Minibinder variants against Arabidopsis PAP11

The target was probable plastid-lipid-associated protein 11, chloroplastic (PAP11), from Arabidopsis thaliana.

Target sequence: CSIFANPAQRAKRKLLELISEEDRGLRTQKDPKKRDEIVNAIESMTVIGRSSITTDDSLSATWRLLWTTEKEQLFIIEKAGLFGTTAGDVLQVIDVNKRILNNVITFPPDGVFFVRSDIDIASPQRVNFRFNSAVLRGKNWELPLPPFGKGWFENVYMDGEIRVAKDIRGDYLIVDRAPYNWTESFV

Starting binder sequence: SPETYLEQAKELLREAKELARQAKEEDRAGNYHEATSKYTQAFVELFYALFELENALEQETDPSRREQLERLIKELEDKWREYMERAYQLSEKLS

A model of the two together, with the target as the first chain:
């Protein structure tokens, strides 16, 4: 049998290997050389994904964070120990038909921080978003937080397993499809 | 700029301290639901203050100012942990 994957599979494997030990990006923050390697691998994925439609129904999923440069998410993950726990899965929950994006950080067993957003498809690869509300929730309480902001992200590569994105601030996001669906349970 | 981030952090810190003061009064009064809510708000405000101070530290180049920011960040991390733990402990009383 062939031992060679096609160019897309090779590029994807290299990217996933590069990020595998980066603690979702926390270690990368301290290693500019590693960051450059990962960004170069993202550029390869961008080339492969060029001209694809990455905003169709297949974008609707619960996506789990594998790696990011976004300072706010990384700060929250890093400081979760001060909550007496570790940050669990960090998610983007997207429903294209309902025009919803929820950004979620879990703090097991009962904690969650999430931001509700409206989205609209701006182009074959670009999604605009506007934050509606933010919530910090524990077992028996919920605290609304001041929401603000809007922006866009472009899904520069997407397949049945992963999605690679770049946003208006020049940050990068790599996520995979969770084997579960996260829903905003209880109201 | 470091000065902008520092100003934002100072405002958040003032808000968090007032919320914590109110939470302590509610706790002493046995109003555990109100105390939990206010401690929760306080530690969230301290969380945002810490984020702004980390941004200030990232841009600050003067060694003396960097040391001062690092000390403040450490003090706020300790306060943040305190308020979070108090909120958690009080929420256990409500379950």
């Amino acid at each position: 049998c062939s031992i060679f994957a096609n160019p897309a599979q090779r590029a994807k494997r290299k990217l996933l290997e590069l990020i595998s030990e980066e603690d979702r990006g926390l270690r990368t923050q301290k290693d500019p050389k590693k960051r450059d390697e990962i960004v170069n691998a993202i550029e390869s994925m961008t080339v492969i994904g060029r001209s694809s439609i990455t905003t169709d129904d297949s974008l609707s999923a619960t996506w789990r964070l594998l790696w990011t440069t976004e300072k706010e998410q990384l700060f929250i993950i890093e400081k979760a120990g001060l909550f007496g726990t570790t940050a669990g899965d960090v998610l983007q929950v997207i429903d294209v038909n309902k025009r919803i994006l929820n950004n979620v950080i879990t703090f097991p067993p009962d904690g969650v921080f999430f931001v509700r957003s409206d989205i609209d498809i701006a182009s074959p690869q670009r999604v605009n978003f506007r934050f509606n509300s933010a919530v910090l929730r524990g077992k028996n309480w919920e605290l609304p937080l001041p929401p603000f902001g809007k922006g866009w992200f472009e899904n520069v590569y997407m397949d049945g397993e992963i999605r690679v994105a770049k946003d208006i601030r020049g940050d990068y996001l790599i996520v995979d499809r969770a084997p579960y669906n996260w829903t905003e349970s209880f109201v | 700029s470091p000065e902008t981030y520092l100003e934002q952090a100072k405002e958040l810190l003032r808000e968090a301290k007032e919320l914590a003061r109110q939470a302590k009064e509610e706790d002493r009064a046995g109003n555990y639901h109100e105390a939990t809510s206010k401690y929760t708000q306080a530690f969230v405000e301290l969380f945002y203050a810490l984020f702004e101070l980390e941004n200030a530290l990232e841009q600050e180049t003067d060694p003396s100012r960097r040391e001062q920011l690092e000390r403040l960040i450490k003090e706020l991390e300790d306060k943040w942990r305190e308020y979070m733990e108090r909120a958690y402990q009080l929420s256990e009383k409500l379950s």

All structures and effects on binding described here were computed by a prediction model, and none was measured in an experiment.

1. The first trial made E77I in binder helix 3, where the glutamate had formed a salt bridge with target K79 and rested against target L82. The mutation was predicted to be neutral, and the starting sequence remained the working design. I77 found no lasting partner, and the binder adopted a different pose. The salt bridge seemed dispensable here, although the change of pose made its value hard to judge.

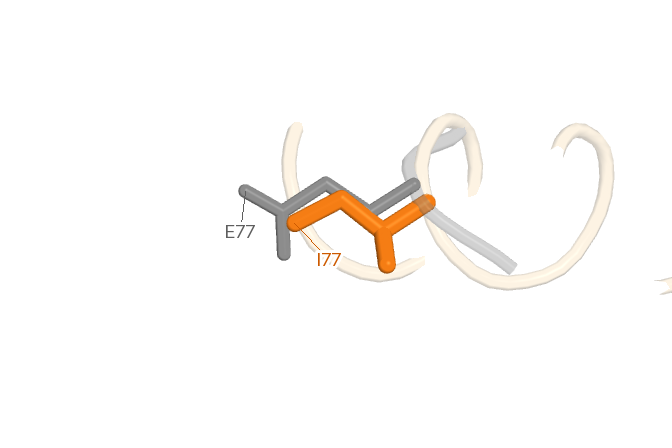
E77I, with the old binder laid onto the new pose, the old side chain gray and the new one orange; target residues, blue in other close-ups, are too distant to be drawn. Here and below, any dashes link polar atoms that lie close in one sampled model; the discussion ignores those that don't recur across predictions.

2. F43V replaced a helix 2 phenylalanine that had lain against target F83 and L136. The modelled interface deteriorated, and F43 was retained. The variant could not be placed on the target reliably, so its contacts were unknown. Valine may have been too short to reach this hydrophobic patch, and its branching is also less suited to a helix.

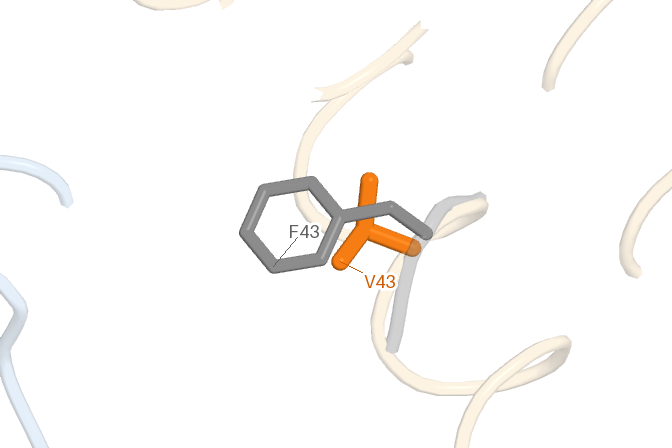
F43V, with the old binder superimposed on the new pose and no target residue near enough to show.

3. In helix 2, Y48 had only grazed target E72 and L145 before the mutation Y48W. The variant scored far above the starting sequence and became the working design. W48 packed against target E72 and I76, while binder E58 lost its salt bridge to target K71. The larger indole ring probably covered a part of the target helix that tyrosine had left exposed.

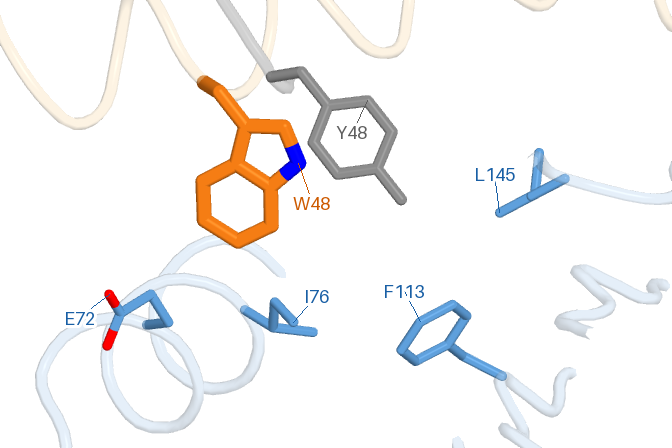
Y48W beside target E72, I76, F113 and L145.

4. F47W altered the neighbouring position, where phenylalanine had contacted target F75, I76 and K79. It was predicted to be tolerated, with no clear gain, and was not carried forward. W47 kept those partners and added target F83. Binder F43 exchanged target L136 for L145, and binder E54 reached target K79, but W48 came away from target I76. The extra bulk appeared to redistribute the packing without improving it.

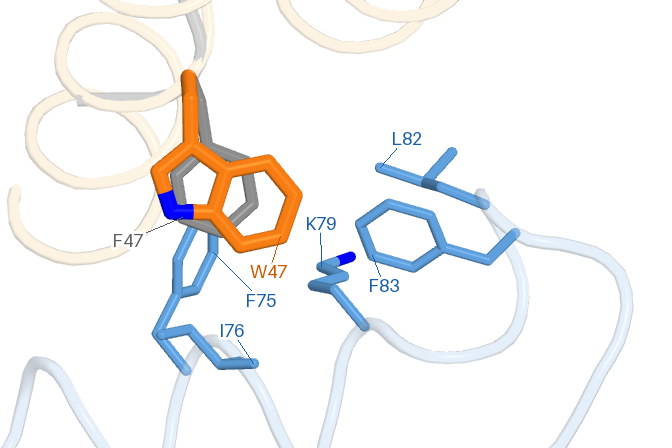
F47W among target F75, I76, K79, L82 and F83.

5. A87T+S91Y changed two small helix 3 residues, each in marginal contact with target L143. The modelled interface improved, and both mutations entered the working design. T87 settled against target L143, while Y91 lay along target W141, E142 and L143 and hydrogen-bonded to the E142 backbone. Binder F47 lost contact with target K79. Larger side chains plausibly closed a gap to the target strand, though the contribution of each could not be separated.

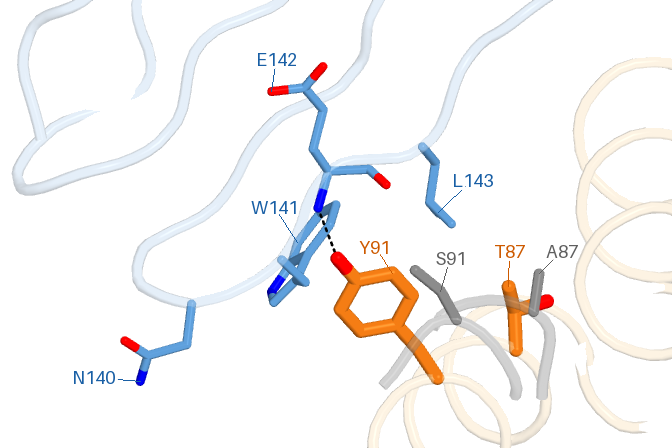
A87T+S91Y with target N140, W141, E142 and L143.

6. This trial combined F47I+W80F. Binder F47 had rested on target F75 and I76, and W80, in binder helix 3, on target L82 and F83. The pair was predicted to be strongly deleterious and was dropped. No dependable pose emerged. Shrinking both side chains may have removed too much hydrophobic surface opposite the helical part of the site, but neither mutation could be blamed individually.

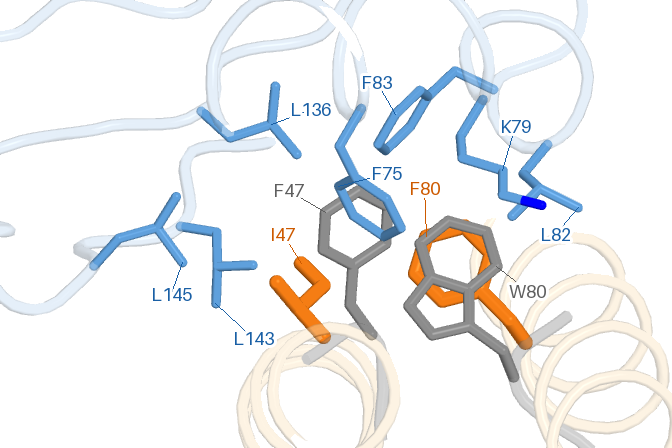
F47I+W80F with target F75, K79, L82, F83, L136, L143 and L145.

7. N55E+W80I replaced a helix 2 asparagine that had brushed target K71, along with the tryptophan lying on target L82 and F83. The variant was slightly superior by the score and became the working design. E55 formed a salt bridge with target K71, and I80 kept target L82. The pose shifted: binder T40, F43 and F47 gained target L143, F83 and K79, respectively, while binder F43 and T87 left target L143 and binder V44 left target L145. The charge pair may have helped, but so may the repacking around a smaller residue 80.

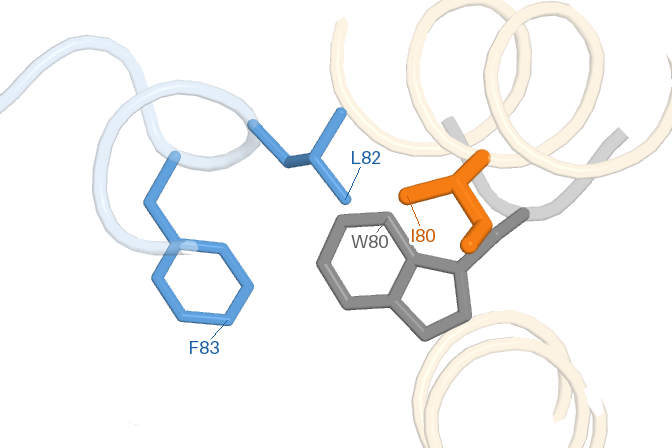
W80I next to target L82 and F83.

8. T40W+E55V changed two helix 2 positions, where T40 had touched target L143 and E55 had paired with target K71. The result scored about level with the working design, which stayed as it was. W40 spread over target L136, L143 and L145 and hydrogen-bonded to the backbone of target P144, whereas V55 had no stable contact. Among other rearrangements, binder E58 took over the salt bridge to target K71, and binder Y88 lost its hydrogen bond to the backbone of target F83. The gains and losses may have cancelled.

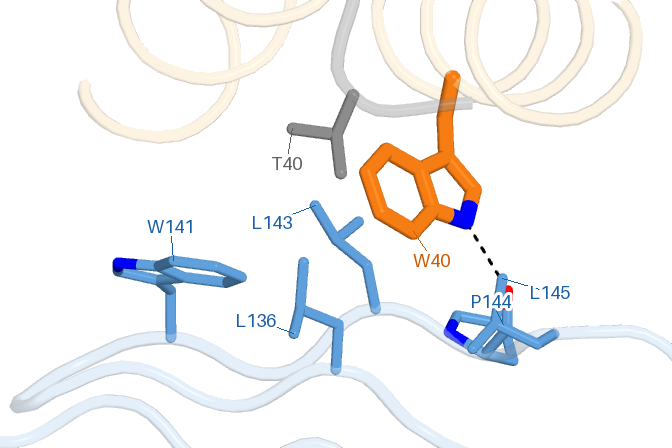
T40W with target L136, W141, L143, P144 and L145.

9. In T40I+E77Q, the original threonine had contacted target L143, and the glutamate had bridged to target K79 while leaning on target L82. The modelled interface deteriorated sharply, so neither mutation was kept. I40 touched target W141 and L143, and Q77 retained target L82 without the salt bridge. Binder F43 and M84 also parted from target L136 and F83, respectively. Lost charge pairing and packing may have contributed, but E77I had been neutral in an earlier background, and the contacts did not readily explain so large a drop.

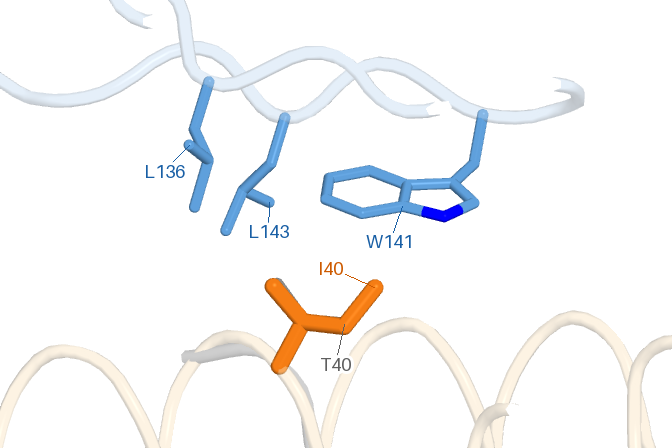
T40I near target L136, W141 and L143.

10. Y88L+Y91L exchanged two helix 3 tyrosines. Y88 had hydrogen-bonded to the backbone of target F83, and Y91 had by then been packing against and hydrogen-bonding to target N140. The combination was predicted to be beneficial and was carried forward. In a shifted pose, L88 met target W141 and L91 met target L143. Binder M84 gained target L136 and W141, binder F43 moved from target F83 and L136 to L143, and binder F47 left target F83. Nonpolar packing on the strands apparently outweighed the lost hydrogen bonds, though neither leucine was tested alone.

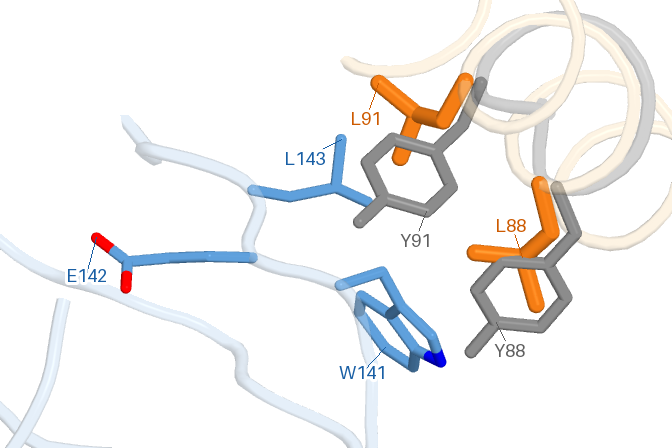
Y88L+Y91L with target W141, E142 and L143, the old binder overlaid on the new pose.

11. Y5W changed a helix 1 tyrosine that had made only glancing contact with target K71. The variant scored below the working design and was set aside. W5 made no persistent contact, binder E54 lost target F75, and binder M84 lost target L136 and W141. The bigger ring may have disturbed the interface helices indirectly while offering the target nothing in return.

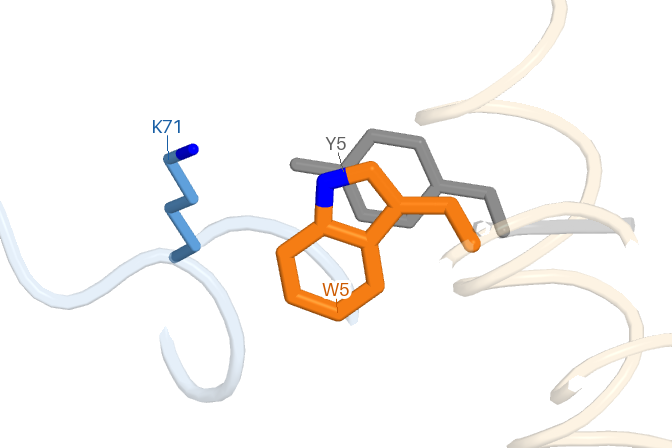
Y5W and target K71.

12. F47W+I80Y replaced the phenylalanine lying on target F75, I76 and K79 and the isoleucine then touching target L82 and F83. By the score this variant was far inferior, and the working design was unchanged. W47 additionally reached target L82 and F83, while Y80 held only target L82. Binder W48 lost target I76, and binder E77 lost its salt bridge to target K79, although binder E54 was no longer close to the like charge of target E78. F47W had been tolerated alongside W80, so bulk alone was an unlikely explanation; these particular rings may have fitted poorly in the pose that had since developed.

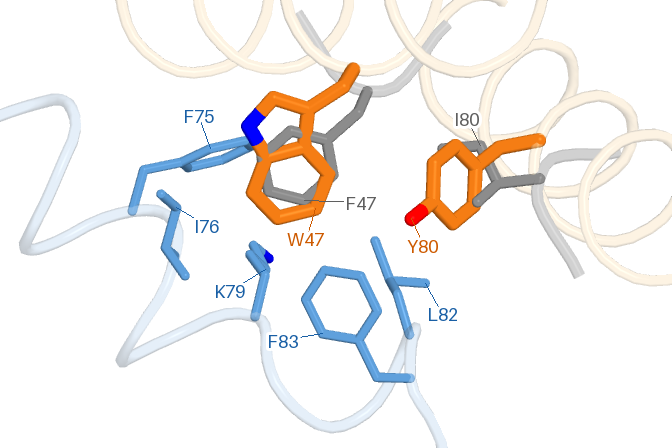
F47W+I80Y facing target F75, I76, K79, L82 and F83.

13. W48K put lysine in place of the tryptophan covering target E72 and I76. It was predicted to be damaging, and W48 stayed. K48 formed no steady contact, even with the oppositely charged target E72, and binder L91 slipped off target L143. Together with trial 3, this suggested that the position benefited from a broad packing surface more than from a complementary charge.

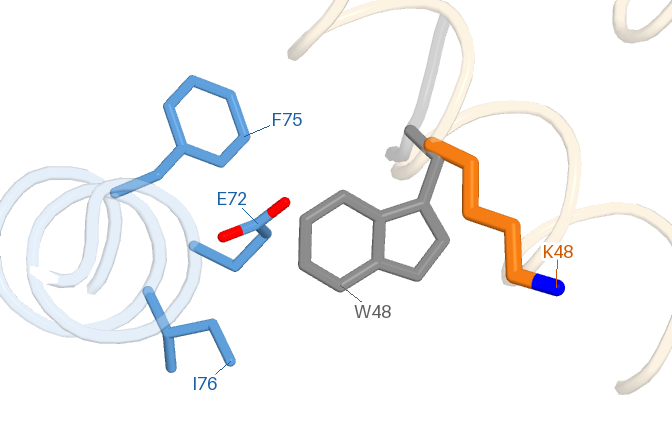
W48K alongside target E72, F75 and I76.

14. F43L+F51I removed two rings from helix 2, where F43 had touched target L143 and F51 had lain across target K71, E72 and F75. The variant scored far below the working design and was discarded. Its placement was too uncertain to assign contacts. Smaller aliphatic side chains probably failed to replace the aromatic packing, consistent with F43V, but the share of each mutation remained unknown.

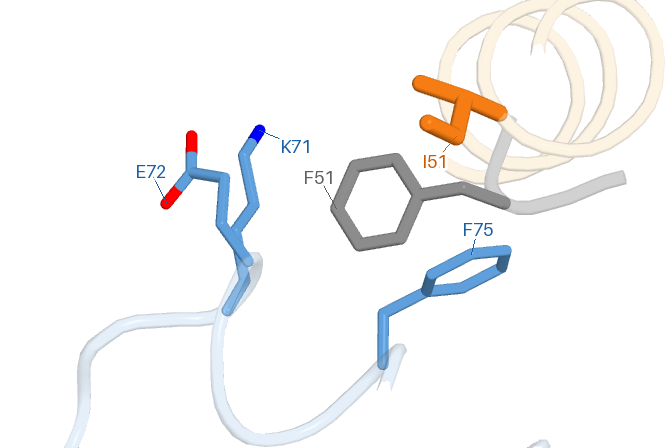
F51I with target K71, E72 and F75.

The best variant overall was the working design from trial 10, carrying Y48W+N55E+W80I+A87T+Y88L+S91L relative to the start. It scored far above the starting binder, and its interface was predicted with confidence.

Final binder sequence: SPETYLEQAKELLREAKELARQAKEEDRAGNYHEATSKYTQAFVELFWALFELEEALEQETDPSRREQLERLIKELEDKIREYMERTLQLLEKLS

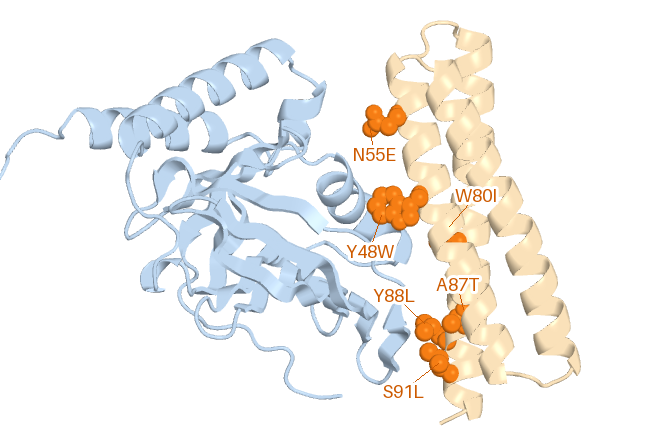
The whole final complex, with the target pale blue, the binder pale orange and the side chains that differ from the start shown as orange spheres.

The predictions favored a largely hydrophobic face on binder helices 2 and 3, spanning both the helical and strand parts of the site. Opposite target K71, E72, F75, I76 and K79, they favored aromatic binder residues F47, W48 and F51, supported by L50, with the clearest evidence for tryptophan at 48. Binder I80, R81 and M84 covered the patch at target L82 and F83. The strand residues, target L136, W141 and L143, were met by binder F43, M84, T87, L88 and L91, with leucines preferred as a pair over tyrosines at 88 and 91. Binder glutamates complemented the target lysines, E55 with K71 and both E54 and E77 with K79, although no single salt bridge was shown to be essential.

The predictions disfavored valine at binder position 43, lysine at 48 and tryptophan at 5, as well as the combinations F47I+W80F, F43L+F51I, F47W+I80Y and T40I+E77Q. They favored preserving the aromatic core of helix 2 and judging any larger side chain by the whole interface, since contacts added at one position often came with losses at another.